Scientist: How does a binder grip a site that mixes an exposed strand edge, aromatic and proline side chains, and charges of both signs? The target is increased DNA methylation 3-like isoform X1 from wild olive, Olea europaea var. sylvestris, possibly just one domain of it.

The target sequence: MPLLPIPNVERYYLNASLILTGTACKGGTGPPVGAVDIGVSKSAFYFRIAVPGVKKDPAGRFGCEIERDGRVSIRGVTSTGVKTVSKYSRVFELKFQQQCPPGPFTLYFSLPGPVDPSLFSPYFRSDGIFEAVVAKY

The starting 94-residue minibinder: GRIRLEELGAEEEELDIDGRPVYVEMMLMRWEVGDDVYYAFEATFYYRDDDGREREIAIVIRVRRRRDDEESADEIFERLRRRAIRRFRRRIRQ

Here is the predicted structure of the unmutated complex.
């Protein structure tokens, strides 16, 4: 496909707008890296963490630690948010960026109470959510 | 006792299942509790059904092993991969 003609060059103000319609209007633009939801039942805690663009790596860079007192840490490496993109034989320099920068991260949060580590059910969803259930102590 | 979950491996593969092209993404996680070792194997299958529609199926297998068990991570991955593919094949025949 041939390149489109370059428009007349004038001063452009780099002021990107996000327009949301339908159900997208009800929650914002999507979960940022590290957004955490915590749920509680009679016997267990549930949590889910937004980790979009986290690189799944045989070197074990993704990990989750849960202490008996309920403290949680999540580590990983994001691959999103690079400032220069090479696509379709072109190099693009991003002029407006809201995605998390790439690189290693660690997230910390606490569950509302102590845990029993004998019952732990992790799941790393394909949509970039890591979720888990862990029993209460 | 704390929980320390680690990713042990992730692979993707193109398969031919009974003449049907299938793409699968797989991940193995491991953690320990006392003398037990737990694994969670996740396999997400992408394929076209008989009507030509694109489908996605996730199969999750969780197993418990003893810490002194000598099966390597590679052996566990391959065994659970075979089990996940078998479950997938059965599922798409229904």
């Amino acid at each position: 496909m041939p390149l489109l003609p370059i428009p007349n060059v004038e001063r452009y103000y780099l002021n990107a707008s996000l327009i949301l319609t339908g159900t997208a209007c009800k929650g914002g633009t999507g979960p940022p890296v590290g957004a955490v939801d915590i749920g509680v039942s009679k016997s267990a805690f549930y949590f889910r963490i937004a980790v979009p663009g986290v690189k799944k790596d045989p070197a074990g860079r993704f990990g989750c630690e849960i202490e008996r007192d309920g403290r949680v840490s999540i580590r990983g490496v994001t691959s999103t948010g690079v400032k220069t993109v090479s696509k379709y034989s072109r190099v693009f320099e991003l002029k407006f960026q809201q995605q998390c920068p790439p690189g290693p991260f660690t997230l910390y949060f606490s569950l509302p109470g102590p845990v029993d580590p004998s019952l732990f059910s992790p799941y790393f969803r394909s949509d970039g959510i890591f979720e888990a259930v862990v029993a209460k102590y | 006792g704390r929980i320390r979950l680690e990713e042990l491996g992730a692979e993707e593969e193109e398969l031919d299942i009974d003449g049907r092209p299938v793409y699968v993404e797989m991940m193995l996680m491991r953690w320990e509790v006392g003398d037990d070792v737990y694994y969670a194997f996740e396999a997400t299958f992408y394929y076209r059904d008989d009507d030509g529609r694109e489908r996605e199926i996730a199969i999750v297998i969780r197993v418990r092993r003893r810490r002194d068990d000598e099966e390597s991570a590679d052996e566990i991955f391959e065994r659970l991969r075979r089990r996940a593919i078998r479950r997938f094949r059965r599922r798409i025949r229904q």

Colleague: All the structures and outcomes here are computed, not measured. Each variant is compared with the incumbent, the best design so far. Replaced residues are always the binder's, and the partners they touch are the target's.

Scientist: Arg2 forms salt bridges with Glu65 and Glu67, Arg4 rests against Glu65, and Glu56 hydrogen-bonds to Ser126. Estimate what Arg2 to Leu, Arg4 to Tyr and Glu56 to Gln do to binding.

Colleague: They likely impair it badly. No reliable complex emerges. Removing positive charges beside the target's glutamates may contribute, but the replacements can't be separated.

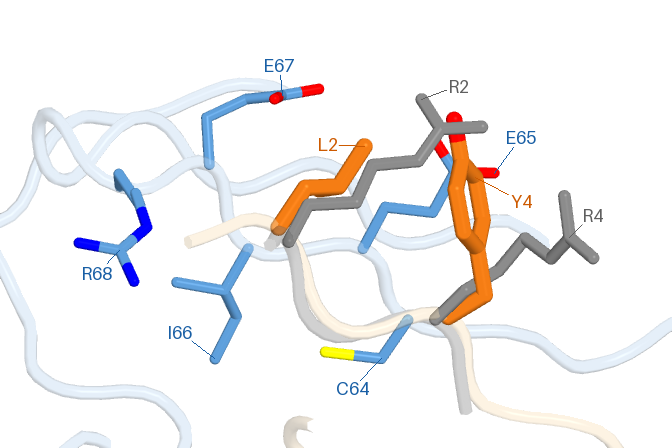
Arg2 to Leu and Arg4 to Tyr, overlaid on the earlier pose near Glu65 and Glu67, with old side chains gray, new ones orange and target residues blue. The close-ups each come from a single predicted structure, whose polar contacts are dashed; the discussion ignores those that don't recur across predictions.

Scientist: Ile3 pairs backbones with Ile66 and contacts Pro117 and Phe120. Ala10 touches Lys56, and Glu42 meets Tyr123 and hydrogen-bonds to Phe124's backbone. Are Ile3 to Pro, Ala10 to Lys and Glu42 to Asp harmful or helpful?

Colleague: Very harmful, apparently, with no trustworthy pose predicted. Proline lacks an amide hydrogen and could disrupt strand pairing, while the new lysine might repel target Lys56.

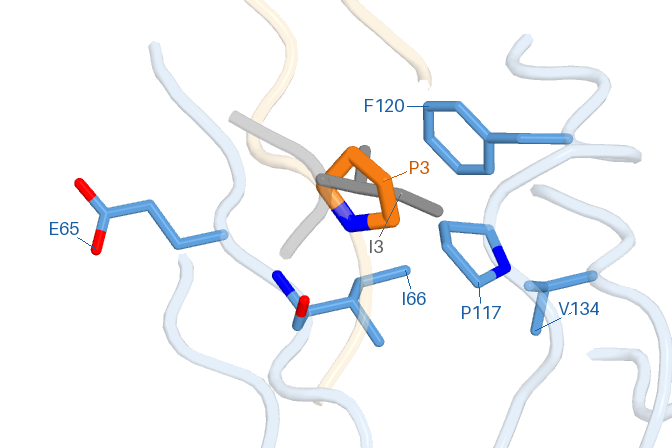
Ile3 to Pro, overlaid on the earlier pose near Ile66, Pro117 and Phe120.

Scientist: Met27 lies against Lys56 and Phe124, while Met29 grazes Phe124 and Phe130. With Met27 to Pro and Met29 to Gln, how would the binder fare?

Colleague: Likely far worse, and its placement becomes uncertain. Proline may distort the second strand, and glutamine puts a polar group beside aromatic rings.

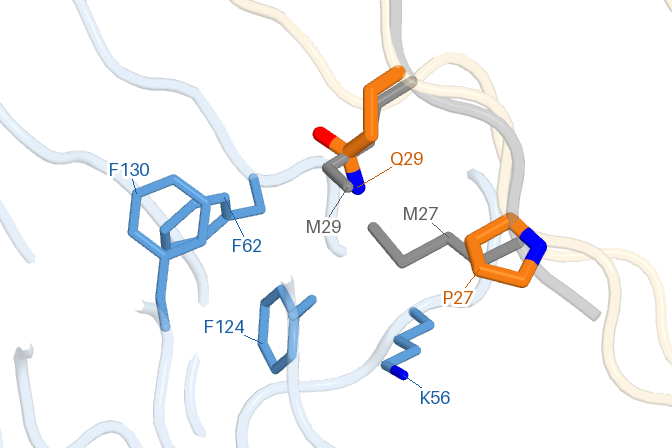
Met27 to Pro and Met29 to Gln, near Lys56, Phe124 and Phe130.

Scientist: Val33 touches Pro117 and Ser118, and Arg62 hydrogen-bonds to Pro122's backbone. Can I order Val33 to Thr with Arg62 to Lys without losing binding?

Colleague: Yes, predicted binding holds steady, though the incumbent stays. Threonine, shaped like valine, keeps Pro117. Lysine loses the hydrogen bond, which seems dispensable here.

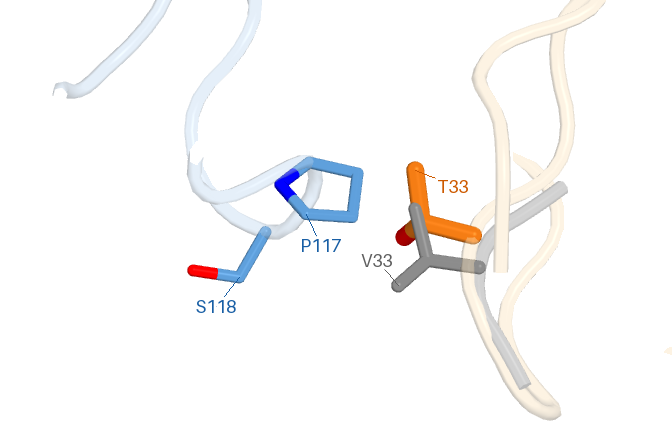
Val33 to Thr, beside Pro117 and Ser118.

Scientist: Glu6 brushes Phe62 and Arg75. Glu7 pairs backbones with Phe62, touches Lys56 and bonds to Asp57's backbone. Val60 contacts Tyr123. Estimate the effect of Glu6 to Asp, Glu7 to Tyr and Val60 to Phe.

Colleague: They likely maintain binding, so the incumbent stands. Asp6 gains a salt bridge with Arg75, Tyr7 bonds to Lys55's backbone, and Phe60 keeps Tyr123. Lost contacts with the target's Lys56 and Ser126 may offset the gains.

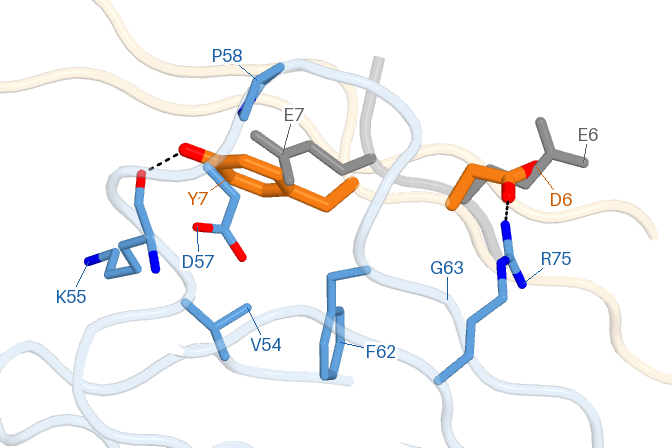
Glu7 to Tyr and Glu6 to Asp, near Lys55, Phe62 and Arg75.

Scientist: Gly1 skims Arg68 and Pro117, and Glu7 still lies by Asp57 and Phe62. Do Gly1 to Ser and Glu7 to Gln hurt or help?

Colleague: They help, apparently, and this becomes the incumbent. Gln7 keeps the Phe62 pairing, touches Gly60 and bonds to Lys55's backbone, while binder Glu25 gains a salt bridge with Lys56. Ser1's contacts barely change. Removing a negative charge near target Asp57 may help, although neither replacement is isolated.

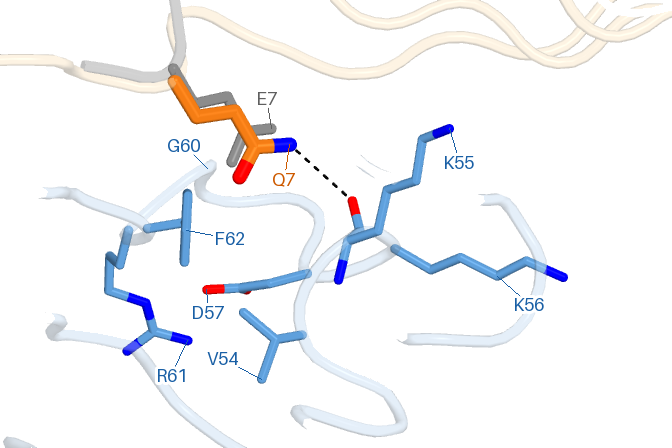
Glu7 to Gln, near Lys55, Asp57, Gly60 and Phe62.

Scientist: Arg2 still bridges Glu65 and Glu67, and Met29 now sits on Pro122. Were the binder to carry Arg2 to Gln and Met29 to Gln, how would it compare?

Colleague: Likely worse than the incumbent. Gln2 touches Glu67 without the salt bridges, and Gln29 only skims the hydrophobic patch. Either loss could matter.

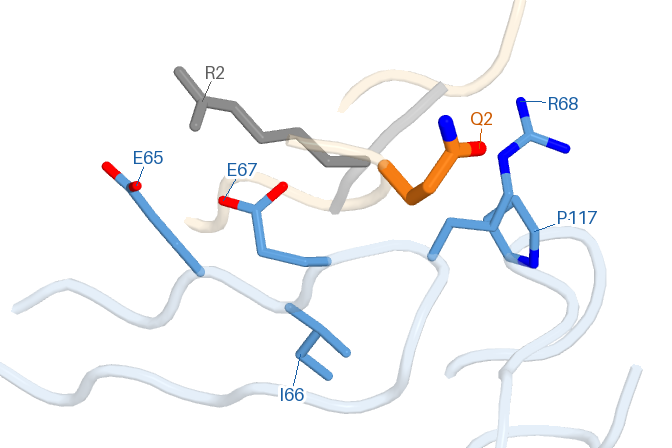
Arg2 to Gln, beside Glu65 and Glu67.

Scientist: Leu5 pairs backbones with Cys64 and nestles among Phe62, Phe120 and Pro122. Ala58 grazes Tyr123. Are Leu5 to Phe and Ala58 to Met safe to order?

Colleague: No, binding likely drops sharply. Phe5 adds Gly63 and Phe130, and Met58 packs against Tyr123, but binder Met29 loses Pro122. The contacts don't explain so large a drop, though crowding might.

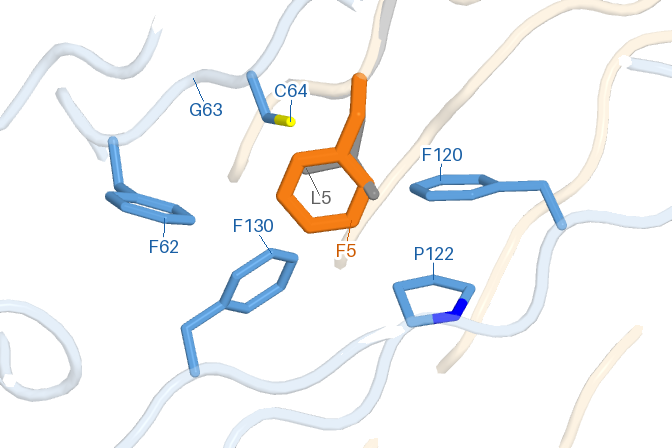
Leu5 to Phe, among Phe62, Phe120, Pro122 and Phe130.

Scientist: Leu5 occupies that same hollow, and Met27 now touches Lys55 and Phe124. What's your estimate for Leu5 to Lys with Met27 to Gly?

Colleague: It likely impairs binding severely, leaving no credible pose. Burying a charge is costly, and glycine removes packing and may loosen the strand.

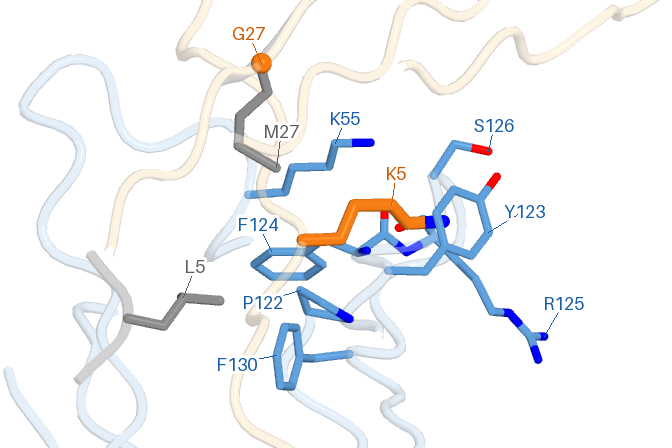
Leu5 to Lys and Met27 to Gly, overlaid on the earlier pose near Pro122, Phe124 and Phe130.

Scientist: Glu42 now forms a salt bridge with Lys55, besides meeting Tyr123 and Phe124. Ala58 grazes Tyr123, and Val60 rests on it. Are Glu42 to Asp, Ala58 to Pro and Val60 to Pro harmful or helpful?

Colleague: Helpful, by the prediction, and all carry forward. Asp42 gives up the salt bridge but keeps Tyr123 and the bond to Phe124's backbone. The prolines hardly touch Tyr123, while binder Thr44 gains Ser126. The fourth strand may be reshaped, but the contacts give no clear explanation.

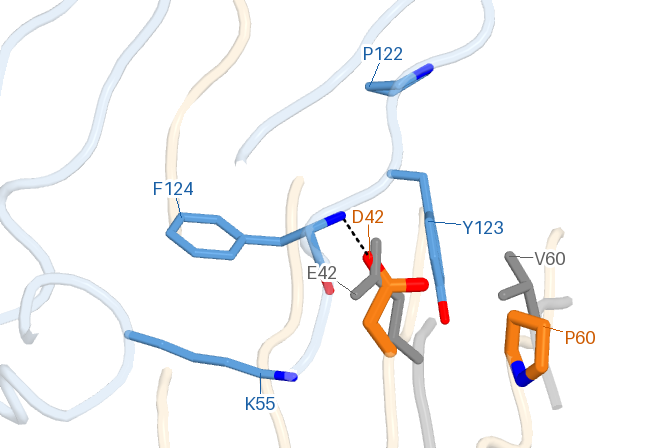
Glu42 to Asp and Val60 to Pro, near Tyr123 and Phe124.

Scientist: Arg4 now has a salt bridge with Glu65, and Ala10 brushes Lys55. How would the binder fare with Arg4 to His and Ala10 to Tyr?

Colleague: Likely worse. Tyr10 reaches Lys56, but binder Leu5 loses Phe62, and the mostly neutral His4 offers Glu65 a hydrogen bond instead. The lost charge pairing may be part of the cost.

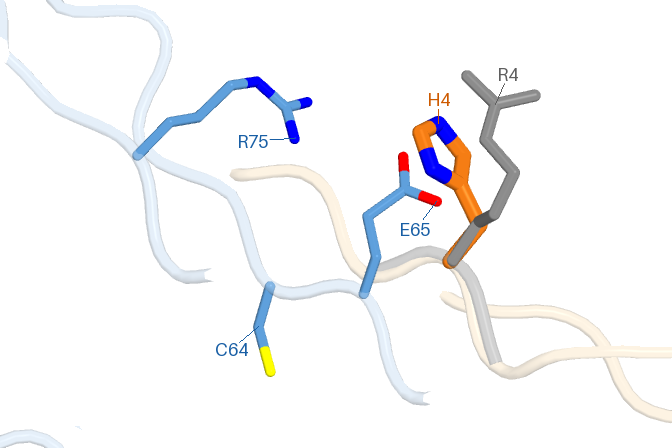
Arg4 to His, beside Glu65.

Scientist: Arg2 retains its bridges to Glu65 and Glu67, and Met27 contacts Lys55 and Phe124. Can I order Arg2 to Met with Met27 to Ile without worry?

Colleague: Yes, predicted binding improves, making this the incumbent. Met2 trades the salt bridges for backbone pairing with Ile66 and packing against Glu67, Arg68 and Pro117. Ile27 keeps the same partners, and binder Glu25 bridges to Lys55. Extended pairing could help, as could isoleucine's preference for strands.

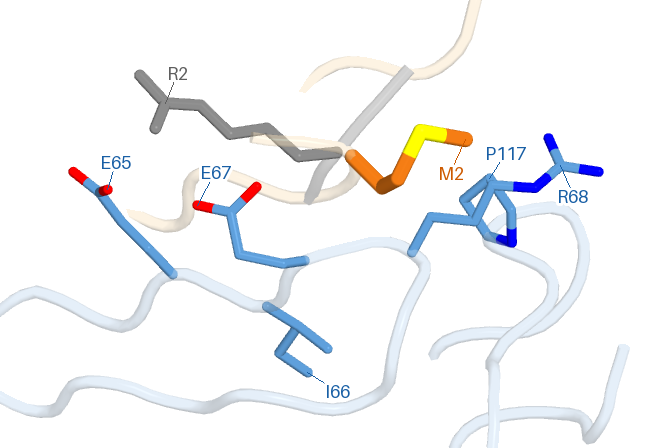
Arg2 to Met, near Ile66, Glu67, Arg68 and Pro117.

Scientist: Leu5's neighbours now include Phe130, and Val33 touches Pro117. Estimate the effect of Leu5 to Glu with Val33 to Thr.

Colleague: It likely impairs binding greatly. Glu5 keeps the backbone pairing but loses packing with Phe62 and Cys64. Thr33 keeps Pro117 and was tolerated earlier, so a carboxylate among hydrophobic groups is the probable cause.

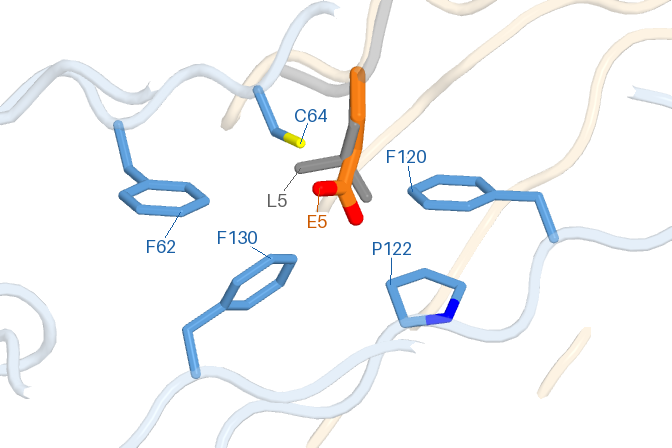
Leu5 to Glu, among Phe62, Cys64, Phe120 and Phe130.

Scientist: Ile3 contacts Ile66, Pro117 and Phe120, and Ile27 contacts Lys55 and Phe124. Do Ile3 to Tyr and Ile27 to Leu help or harm?

Colleague: They harm, the prediction suggests. Tyr3 adds hydrogen bonds to the backbones of Pro117 and Leu119, but Leu27 and binder Glu25 both lose Lys55. Branching near the backbone may suit these strand positions better.

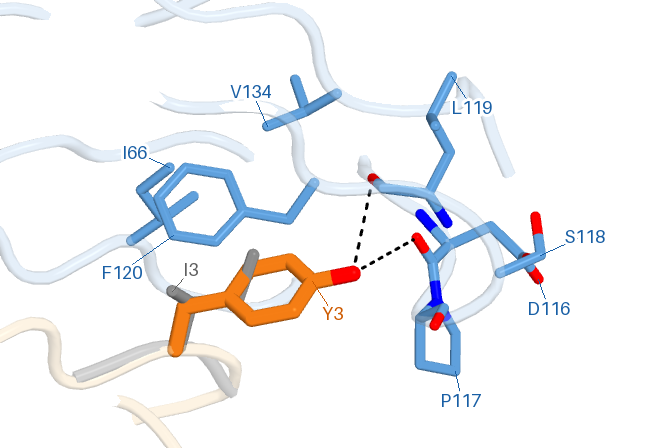
Ile3 to Tyr, near Ile66, Pro117, Leu119 and Phe120.

Scientist: Ile3 has those same partners, and Glu6 skims Phe62, Gly63 and Arg75. How would Ile3 to Ala with Glu6 to Ile compare?

Colleague: Likely worse than the incumbent. Ala3 still pairs backbones with Ile66 but no longer packs against it, probably leaving a gap. Ile6 makes only glancing contact.

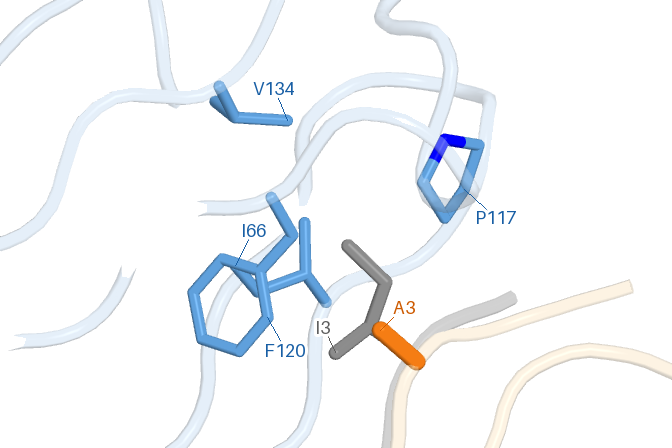
Ile3 to Ala, near Ile66, Pro117 and Phe120.

Scientist: Met2 pairs with Ile66 and touches Glu67, Arg68 and Pro117. Arg79, in the helix, has no lasting partner. Can I safely order Met2 to Arg with Arg79 to Glu?

Colleague: Yes, binding is expected to hold, and the incumbent remains. Arg2 touches only Glu67, without regaining its salt bridges, and Glu79 stays uninvolved. That cautions against crediting Met2 alone for the earlier gain.

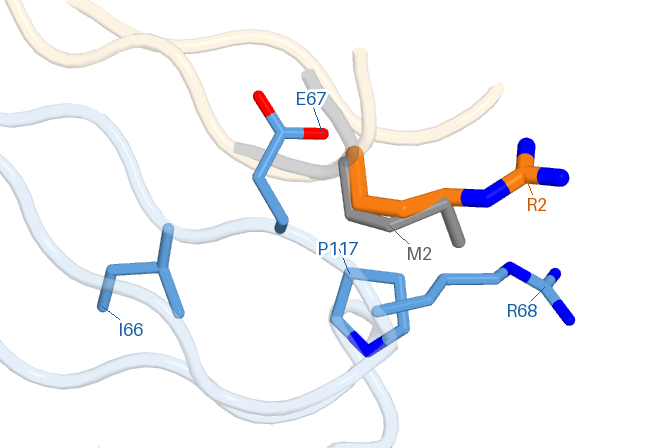
Met2 to Arg, near Ile66, Glu67 and Arg68.

Scientist: Asp42 touches Tyr123 and bonds to Phe124's backbone, and Arg62 bonds to Pro122's. Estimate the effect of Asp42 to Glu with Arg62 to Phe.

Colleague: It likely impairs binding heavily. Both hydrogen bonds vanish, as do salt bridges to the target's Lys55 and Lys56. Glutamate served at 42 before and lysine was tolerated at 62, so the aromatic ring or the changed surroundings may be responsible.

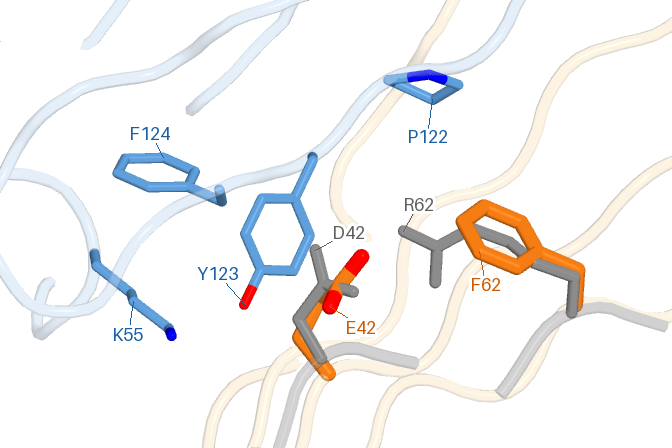
Asp42 to Glu and Arg62 to Phe, near Pro122, Tyr123 and Phe124.

Scientist: Which design comes out best, and what does this target want?

Colleague: The best carries Ser1, Met2, Gln7, Ile27, Asp42, Pro58 and Pro60. It has a confidently modelled interface and is predicted to bind far better than the start.

Its sequence: SMIRLEQLGAEEEELDIDGRPVYVEMILMRWEVGDDVYYAFDATFYYRDDDGREREIPIPIRVRRRRDDEESADEIFERLRRRAIRRFRRRIRQ

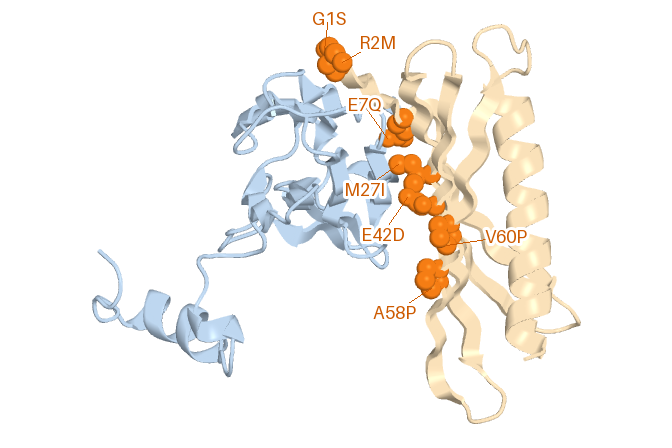
The final complex, with the target pale blue, the binder pale orange and changed side chains as orange spheres.

Colleague: The predictions favor a binder strand pairing with the target's Phe62, Cys64 and Ile66. Binder Ile3 and Leu5 supply medium-sized aliphatic side chains, supported by hydrophobic Ile27, Met29 and Trp31 against the target's Phe120, Pro122, Phe124 and Phe130. Around them, the predictions favor neutral Gln7, positive Arg4 facing target Glu65, acidic Glu12 and Glu25 facing the target's lysines, and Asp42 bonding to target Phe124's backbone.

Binder positions 2 and 33 allow some choice. Prolines are accepted at 58 and 60, but variants with proline at 3 or 27 fare badly. The predictions also argue against charge at 5, aromatic rings at 3, 5 or 62, and trimming 3 or 27, though each came with other replacements.